Scientist: Which surface does this nanobody cover? The target is an anti-sigma factor antagonist from a Solirubrobacterales bacterium.

Target sequence: MQCAATPLRIETVERGGSLVLVVEGELDIATSPALDEALVRARATNAPRIVVQLDGVSFIDSTGLHVLIKHTGATVGHARIHLTKGSPQTQRLFELSGAFDYLPFVVD

Starting nanobody: QVQLQESGGGLVQPGGSLRLSCAASGTTISRKGLGWYRQAPGKERELVASIFSGDFQFYAESVEGRFTISRDNVKNTLYLQMNSLKPEDTAMYYCRDLMSPSWGQGTQVTVSS

Modelled complex:
């Protein structure tokens, strides 16, 4: 699979008491630092809940997945950050890698 | 009762190598999501490598192909091979089940010229 041709865009919005990071594009070695930085900033706020919306993500590689694991699985109390499941392709990656059970997905 | 014990740390010169071990007892590690973390003085712990049930491996950018995480299912042991070590790699290193709230004692790695 080729590297991203579309830049990653991250929009931060406040929605019903949650801070939502709306992520669009591809997460790879070139773009994942932007998500990492956005999550650092989000964690530094007083928002009681952070949601990473992955619906607009068309591709994630191992570097992107590392960033997600880093911010959601590092310490006790990670209920503050949740993920949407994203596209069927993204969900398949989570399942095949074995990471699916280790990621805190939003329950609707 | 699951226990993970870190070993293999030490003092090494820049450019050197170390292999850390994480011996598991009380459970089989072959299907677990496991990680190596490090914590330098005055800094937060950071995830540097993880491995999952499909033997997929993920790494922090800062260790850019210098570190290799692996597991040996026969010995029930997780490893971190660290090559081309830099002073900024100096830290206490911990292995951990990614779902566990618990931390072990860790193993110290010191990279000093």

Colleague: A mostly helical patch, with target S62, L65, H66 and I69 along one stretch and L96 through Y102 along another. The binder meets it with its three CDR loops and some framework, numbered sequentially rather than by an antibody scheme. All structures and outcomes here are computed, not measured. Each step is compared with the baseline, the best design so far.

Scientist: What happens with S to E at position 100?

Colleague: It ranks about the same, so the baseline stays. Neither side chain holds a lasting contact with the target from this CDR3 position, which probably leaves the new charge little to affect.

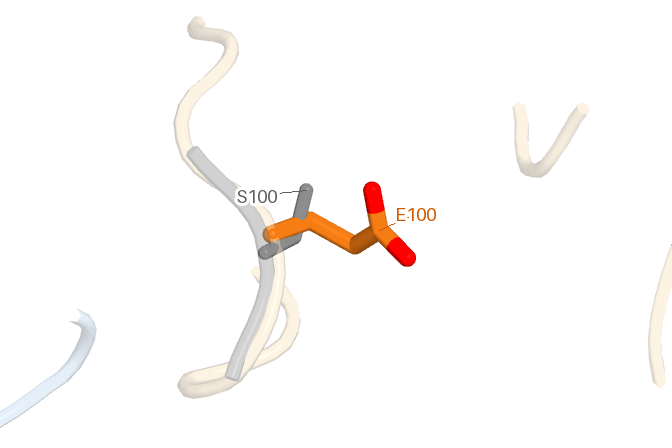
S to E at binder position 100, with no target residue near enough to draw; close-ups show old side chains in gray, new ones in orange and target residues in blue. Each close-up shows one of several predicted models, with close polar atoms joined by dashes; the text counts only contacts that most of the models share.

Scientist: And F to G at position 58 with L to F at position 98?

Colleague: That is expected to be a stronger binder, and both replacements enter the baseline. In CDR2, F58 lay against target S62, L65, H66 and S97; glycine gives that up and hydrogen-bonds to H66 through its backbone. Binder S50 also bonds to H66, and binder S53 gains a backbone bond with target S97. In CDR3, F98 reaches target I69 as well as the Y102 that leucine touched. Less bulk may let CDR2 settle closer, but neither replacement can take sole credit.

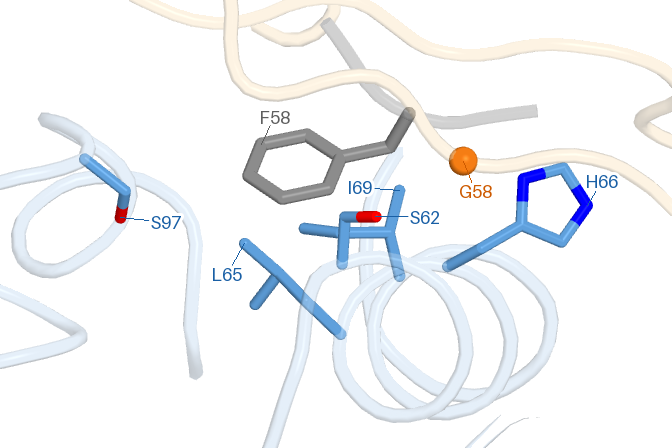
F to G at binder position 58, with target S62, L65, H66, I69 and S97.

Scientist: What about G to D at position 58 with F to P at position 98?

Colleague: It ranks far lower and is dropped. No reliable bound arrangement emerges. Aspartate could crowd the backbone's approach to target H66, and proline constrains CDR3 while removing the ring against target I69 and Y102. Either could be responsible.

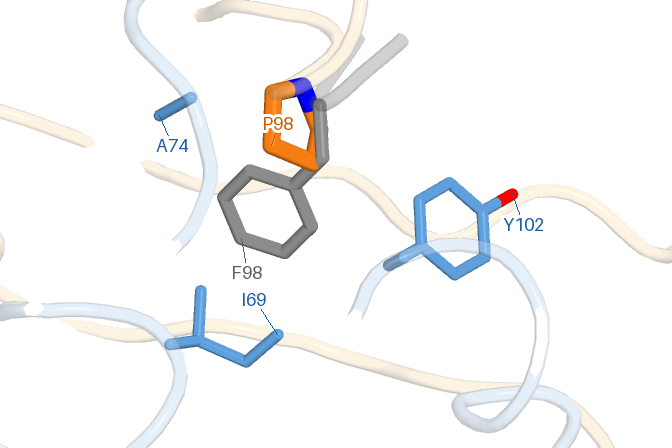
F to P at binder position 98, overlaid on the earlier pose, with target I69, A74 and Y102.

Scientist: How does R to L at position 96 fare?

Colleague: It is inferior by the score, so arginine stays. This CDR3 residue rested against target A74, whereas leucine only grazes target T75. Binder F56 picks up target D61, but arginine's longer reach may matter more.

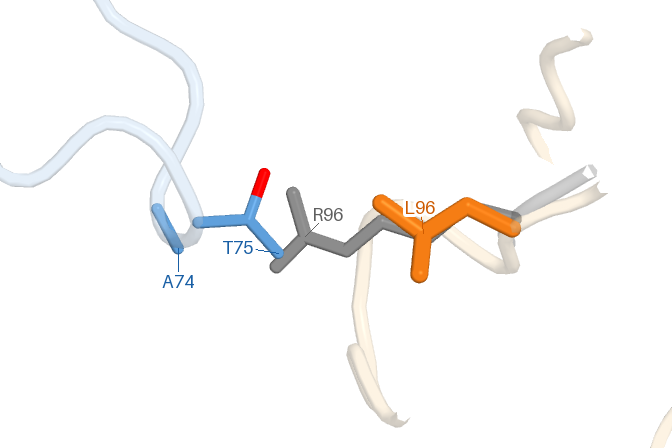
R to L at binder position 96, with target A74 and T75.

Scientist: Suppose we take S to N at position 50?

Colleague: The ranking is essentially unchanged, and serine stays. Asparagine keeps this CDR2 position's hydrogen bond to target H66 and also leans against it, while binder G58 loses its bond to that histidine. It looks like an even trade.

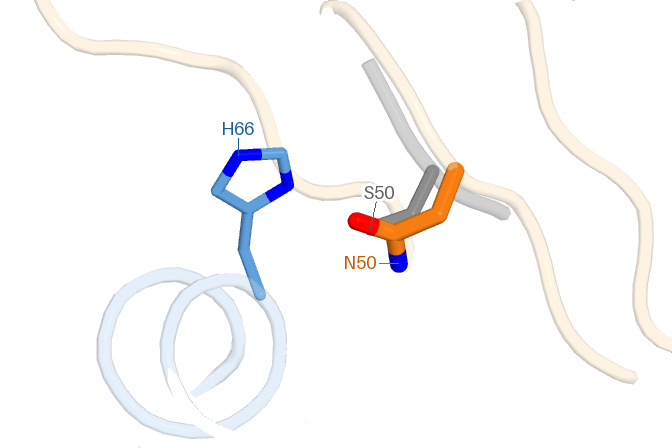
S to N at binder position 50, with target H66.

Scientist: And S to R at position 53?

Colleague: It ranks higher, and R53 joins the baseline. The backbone-to-backbone bond from CDR2 to target S97 persists. Serine's other bonds, to the backbone of target S97 and G98, give way to one with the backbone of target E95, and arginine lies along S97. A longer polar side chain seems to cover this helix end better.

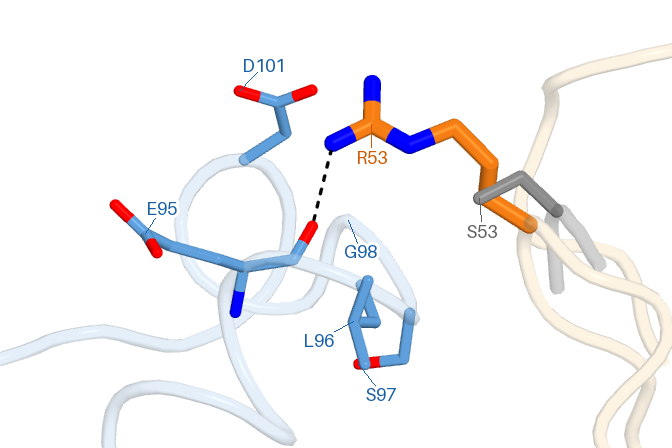
S to R at binder position 53, with target E95, L96, S97, G98 and D101.

Scientist: What does S to H at position 50 do?

Colleague: It is expected to be a much weaker binder and is discarded. Histidine still bonds to target H66 and now presses on H66 and I69, but binder R53 stops lying along target S97 and binder G58 loses its H66 bond. Asparagine lost that bond harmlessly, so I suspect the bulkier ring displaces CDR2.

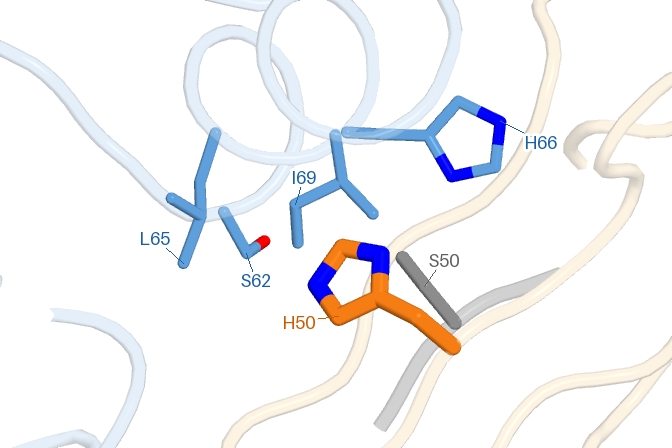
S to H at binder position 50, with target S62, L65, H66 and I69.

Scientist: What of F to V at position 56 with F to W at position 98?

Colleague: The pair is far inferior by the score, and both phenylalanines stay. The complex has no dependable predicted geometry. F56 in CDR2 covered target L93, L96 and S97, which valine may be too short to do. Tryptophan may be too large beside target I69 and Y102. The two effects cannot be separated.

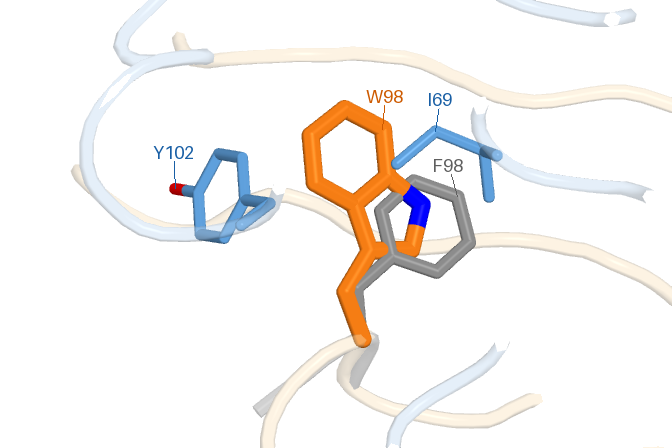
F to W at binder position 98, overlaid on the earlier pose, with target I69 and Y102.

Scientist: And Q to T at position 57?

Colleague: It ranks level with the baseline, which keeps glutamine. Both residues bond to target S62 through the CDR2 backbone, so the side chain probably matters little.

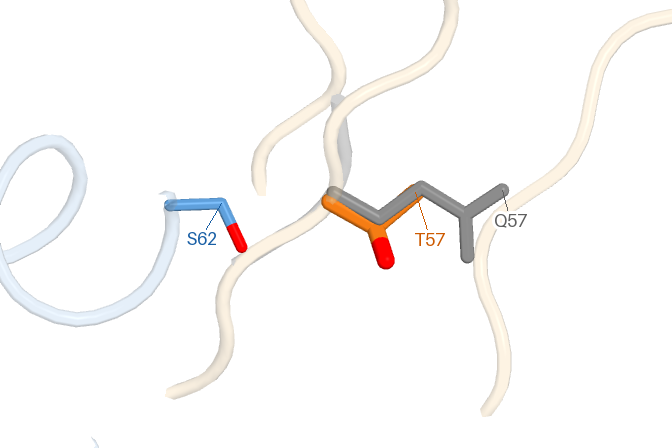
Q to T at binder position 57, with target S62.

Scientist: How about G to R at position 33 with F to K at position 56?

Colleague: That ranks far lower and is not kept. Its placement on the target is uncertain. G33 in CDR1 made a backbone bond to target Y102, where arginine may not fit, and lysine brings charge to the leucines that F56 covered. Both are plausible causes.

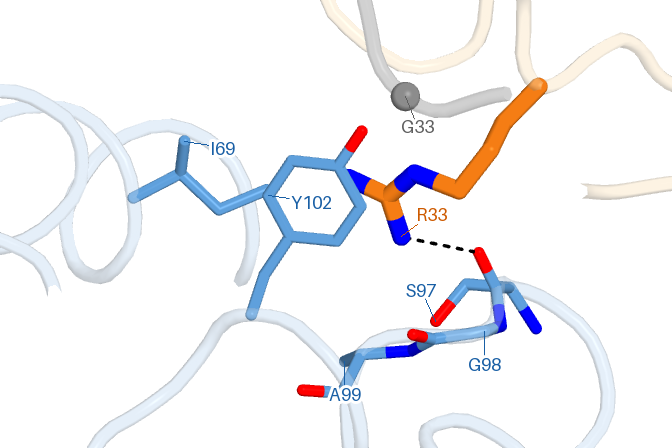
G to R at binder position 33, with target I69, S97, G98, A99 and Y102.

Scientist: What comes of M to R at position 99?

Colleague: This one is superior by the score and becomes the baseline. Methionine in CDR3 touched target D101 and Y102; arginine keeps only Y102. Elsewhere, binder F52 regains target A99 and binder R53 bonds to the backbone of target L96. Positive charge near the acidic D101 might help, but no salt bridge appears, so the cause is unclear.

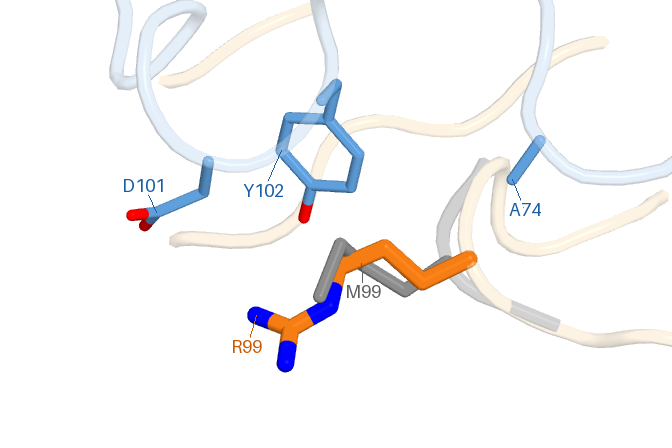
M to R at binder position 99, with target A74, D101 and Y102.

Scientist: And F to D at position 98?

Colleague: We expect a much weaker binder, so F98 remains. No trustworthy docking is found. This lone replacement puts a small charged group where a ring met target I69 and Y102, suggesting that the spot needs nonpolar cover.

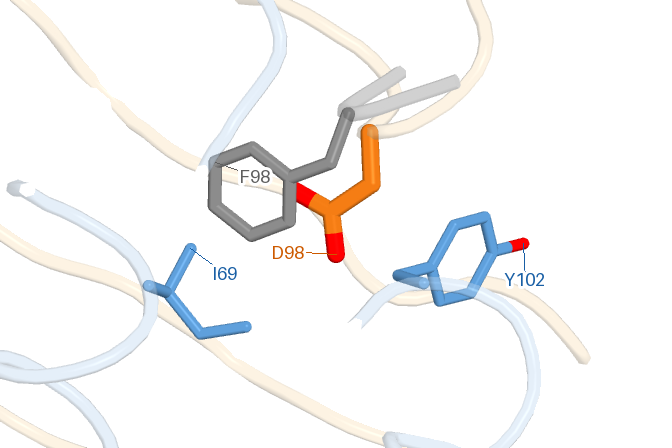
F to D at binder position 98, with target I69 and Y102.

Scientist: Where does R to Q at position 53 land?

Colleague: It is on a par with the baseline, and arginine stays. Glutamine loses the bonds to the backbone of target E95 and L96, yet keeps both the backbone bond and the close fit with target S97. So arginine's earlier gain probably owes more to lying along S97 than to its charge or those extra bonds.

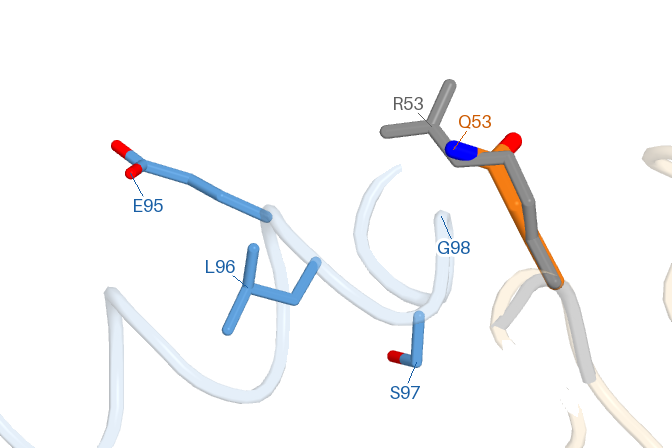
R to Q at binder position 53, with target E95, L96, S97 and G98.

Scientist: Take F to L at position 98 with P to S at position 101.

Colleague: Together they rank lower, and neither is kept. Leucine still meets target I69 and Y102, binder position 101 stays clear of the target, and binder R53 loses its bond to target L96. Those contacts explain little. A smaller nonpolar face or a looser CDR3 without proline could be the cause.

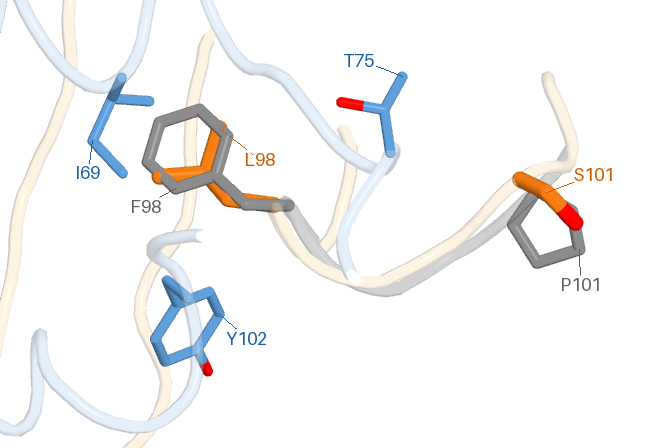
F to L at binder position 98 and P to S at 101, with target I69, T75 and Y102.

Scientist: And R to Y at position 31 with G to K at position 33?

Colleague: It is far inferior by the score, leaving the baseline as it is. These CDR1 replacements yield no convincing complex. R31 only brushed target Y102, while G33 bonded to it, so I suspect lysine crowds the site, though the pair cannot establish that.

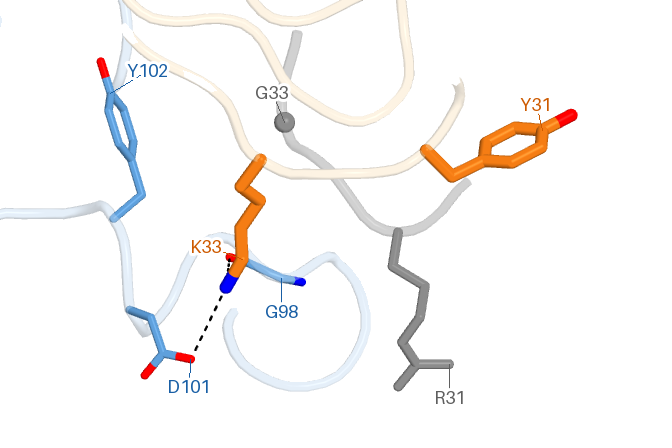
G to K at binder position 33 and R to Y at 31, with target G98, D101 and Y102.

Scientist: What about F to L at position 56 with Y to F at position 59?

Colleague: It is expected to be a weaker binder and is set aside. F56 spanned target S62, L93, L96 and S97, but leucine reaches only S97. Position 59, also in CDR2, skims target H66 either way. The lost coverage is the likelier cause, though it is not isolated.

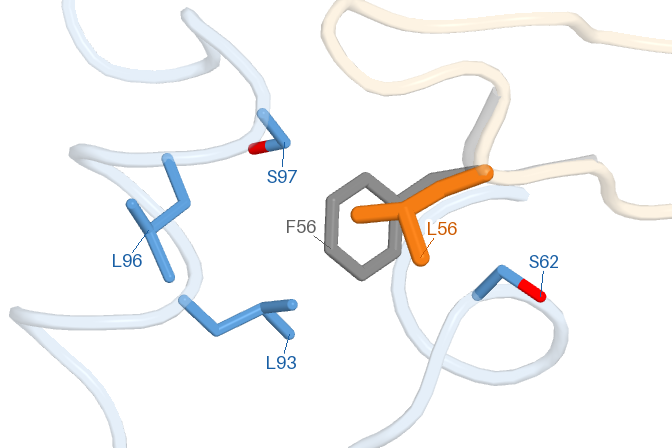
F to L at binder position 56, with target S62, L93, L96 and S97.

Scientist: How does R to V at position 31 compare?

Colleague: The two rank about equally, and R31 stays. Both side chains merely brush target Y102. Arginine seems dispensable here, which adds to the suspicion that lysine at 33 hurt the earlier CDR1 pair.

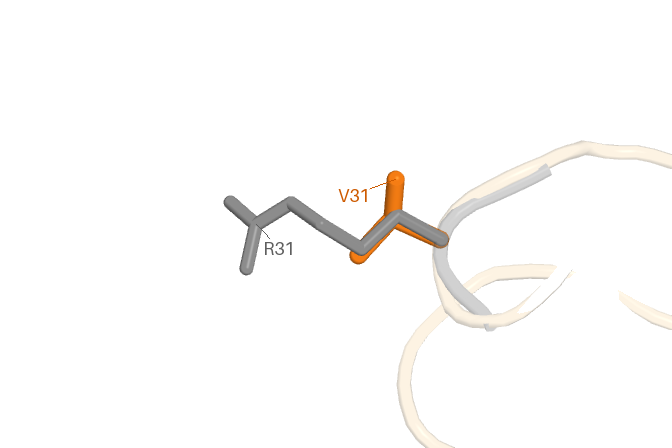
R to V at binder position 31, with no target residue near enough to draw.

Scientist: And G to A at position 58?

Colleague: It ranks lower, so glycine stays. Alanine touches target S62 and H66 but loses the backbone bond to H66. Binder S50 loses its H66 bond too, and binder F52 shifts from target L65 and S97 to G98. Even a methyl group seems enough to push CDR2 out of place.

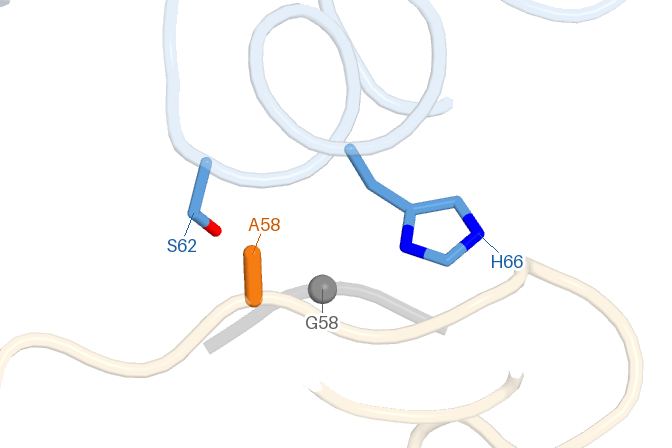
G to A at binder position 58, with target S62 and H66.

Scientist: What happens with G to N at position 33?

Colleague: It is far inferior by the score, and glycine is retained. Asparagine keeps the backbone bond to target Y102, leans on that ring and adds a bond to the backbone of target S97. However, binder F52 loses target A99 and Y102. The new side chain appears to compete with F52 for space, as arginine and lysine might have done.

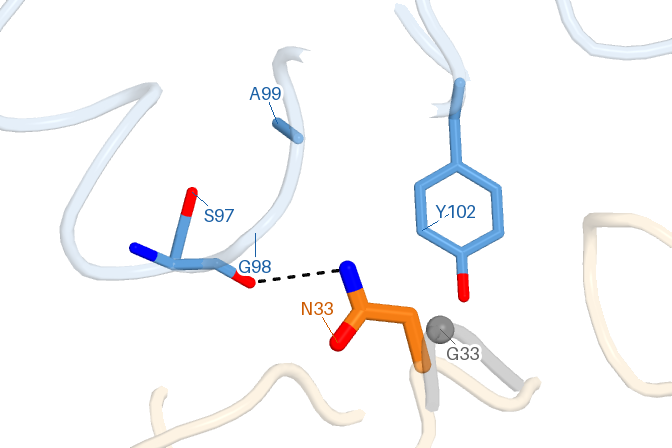
G to N at binder position 33, with target S97, G98, A99 and Y102.

Scientist: Which design is best overall?

Colleague: The one carrying F to G at position 58, L to F at 98, S to R at 53 and M to R at 99. It ranks far higher than the start, and its interface is predicted with confidence.

Final nanobody: QVQLQESGGGLVQPGGSLRLSCAASGTTISRKGLGWYRQAPGKERELVASIFRGDFQGYAESVEGRFTISRDNVKNTLYLQMNSLKPEDTAMYYCRDFRSPSWGQGTQVTVSS

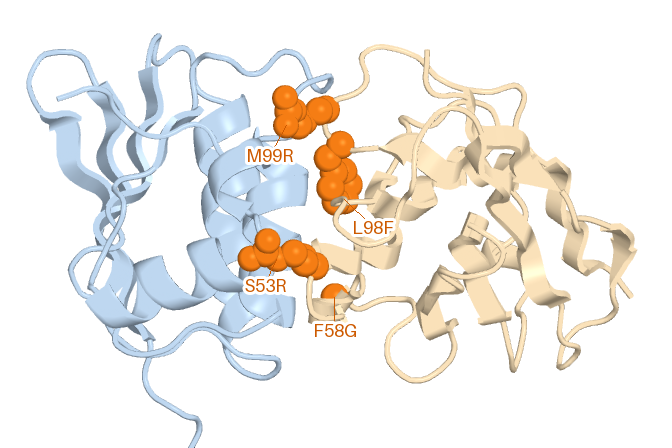
The whole final complex, with the target in pale blue, the binder in pale orange and side chains that differ from the start as orange spheres.

Scientist: So what does this target want from a binder?

Colleague: The predictions favor phenylalanines over its nonpolar patches: binder F52 across target L65, I69, A99 and Y102, binder F56 over target L93 and L96, and binder F98 against target I69 and Y102. They favor glycine at binder positions 33 and 58, where the backbone bonds to target Y102 and H66, and a small polar residue at 50 for H66. Arginine or glutamine suits binder position 53 beside target S97, and arginine is preferred at 96 and 99. Binder positions 31, 57 and 100 tolerate the single replacements tried. Avoid side chains at 33 and 58, a ring at 50, negative charge at 98 and probably anything smaller at 56, even when a replacement adds contacts of its own.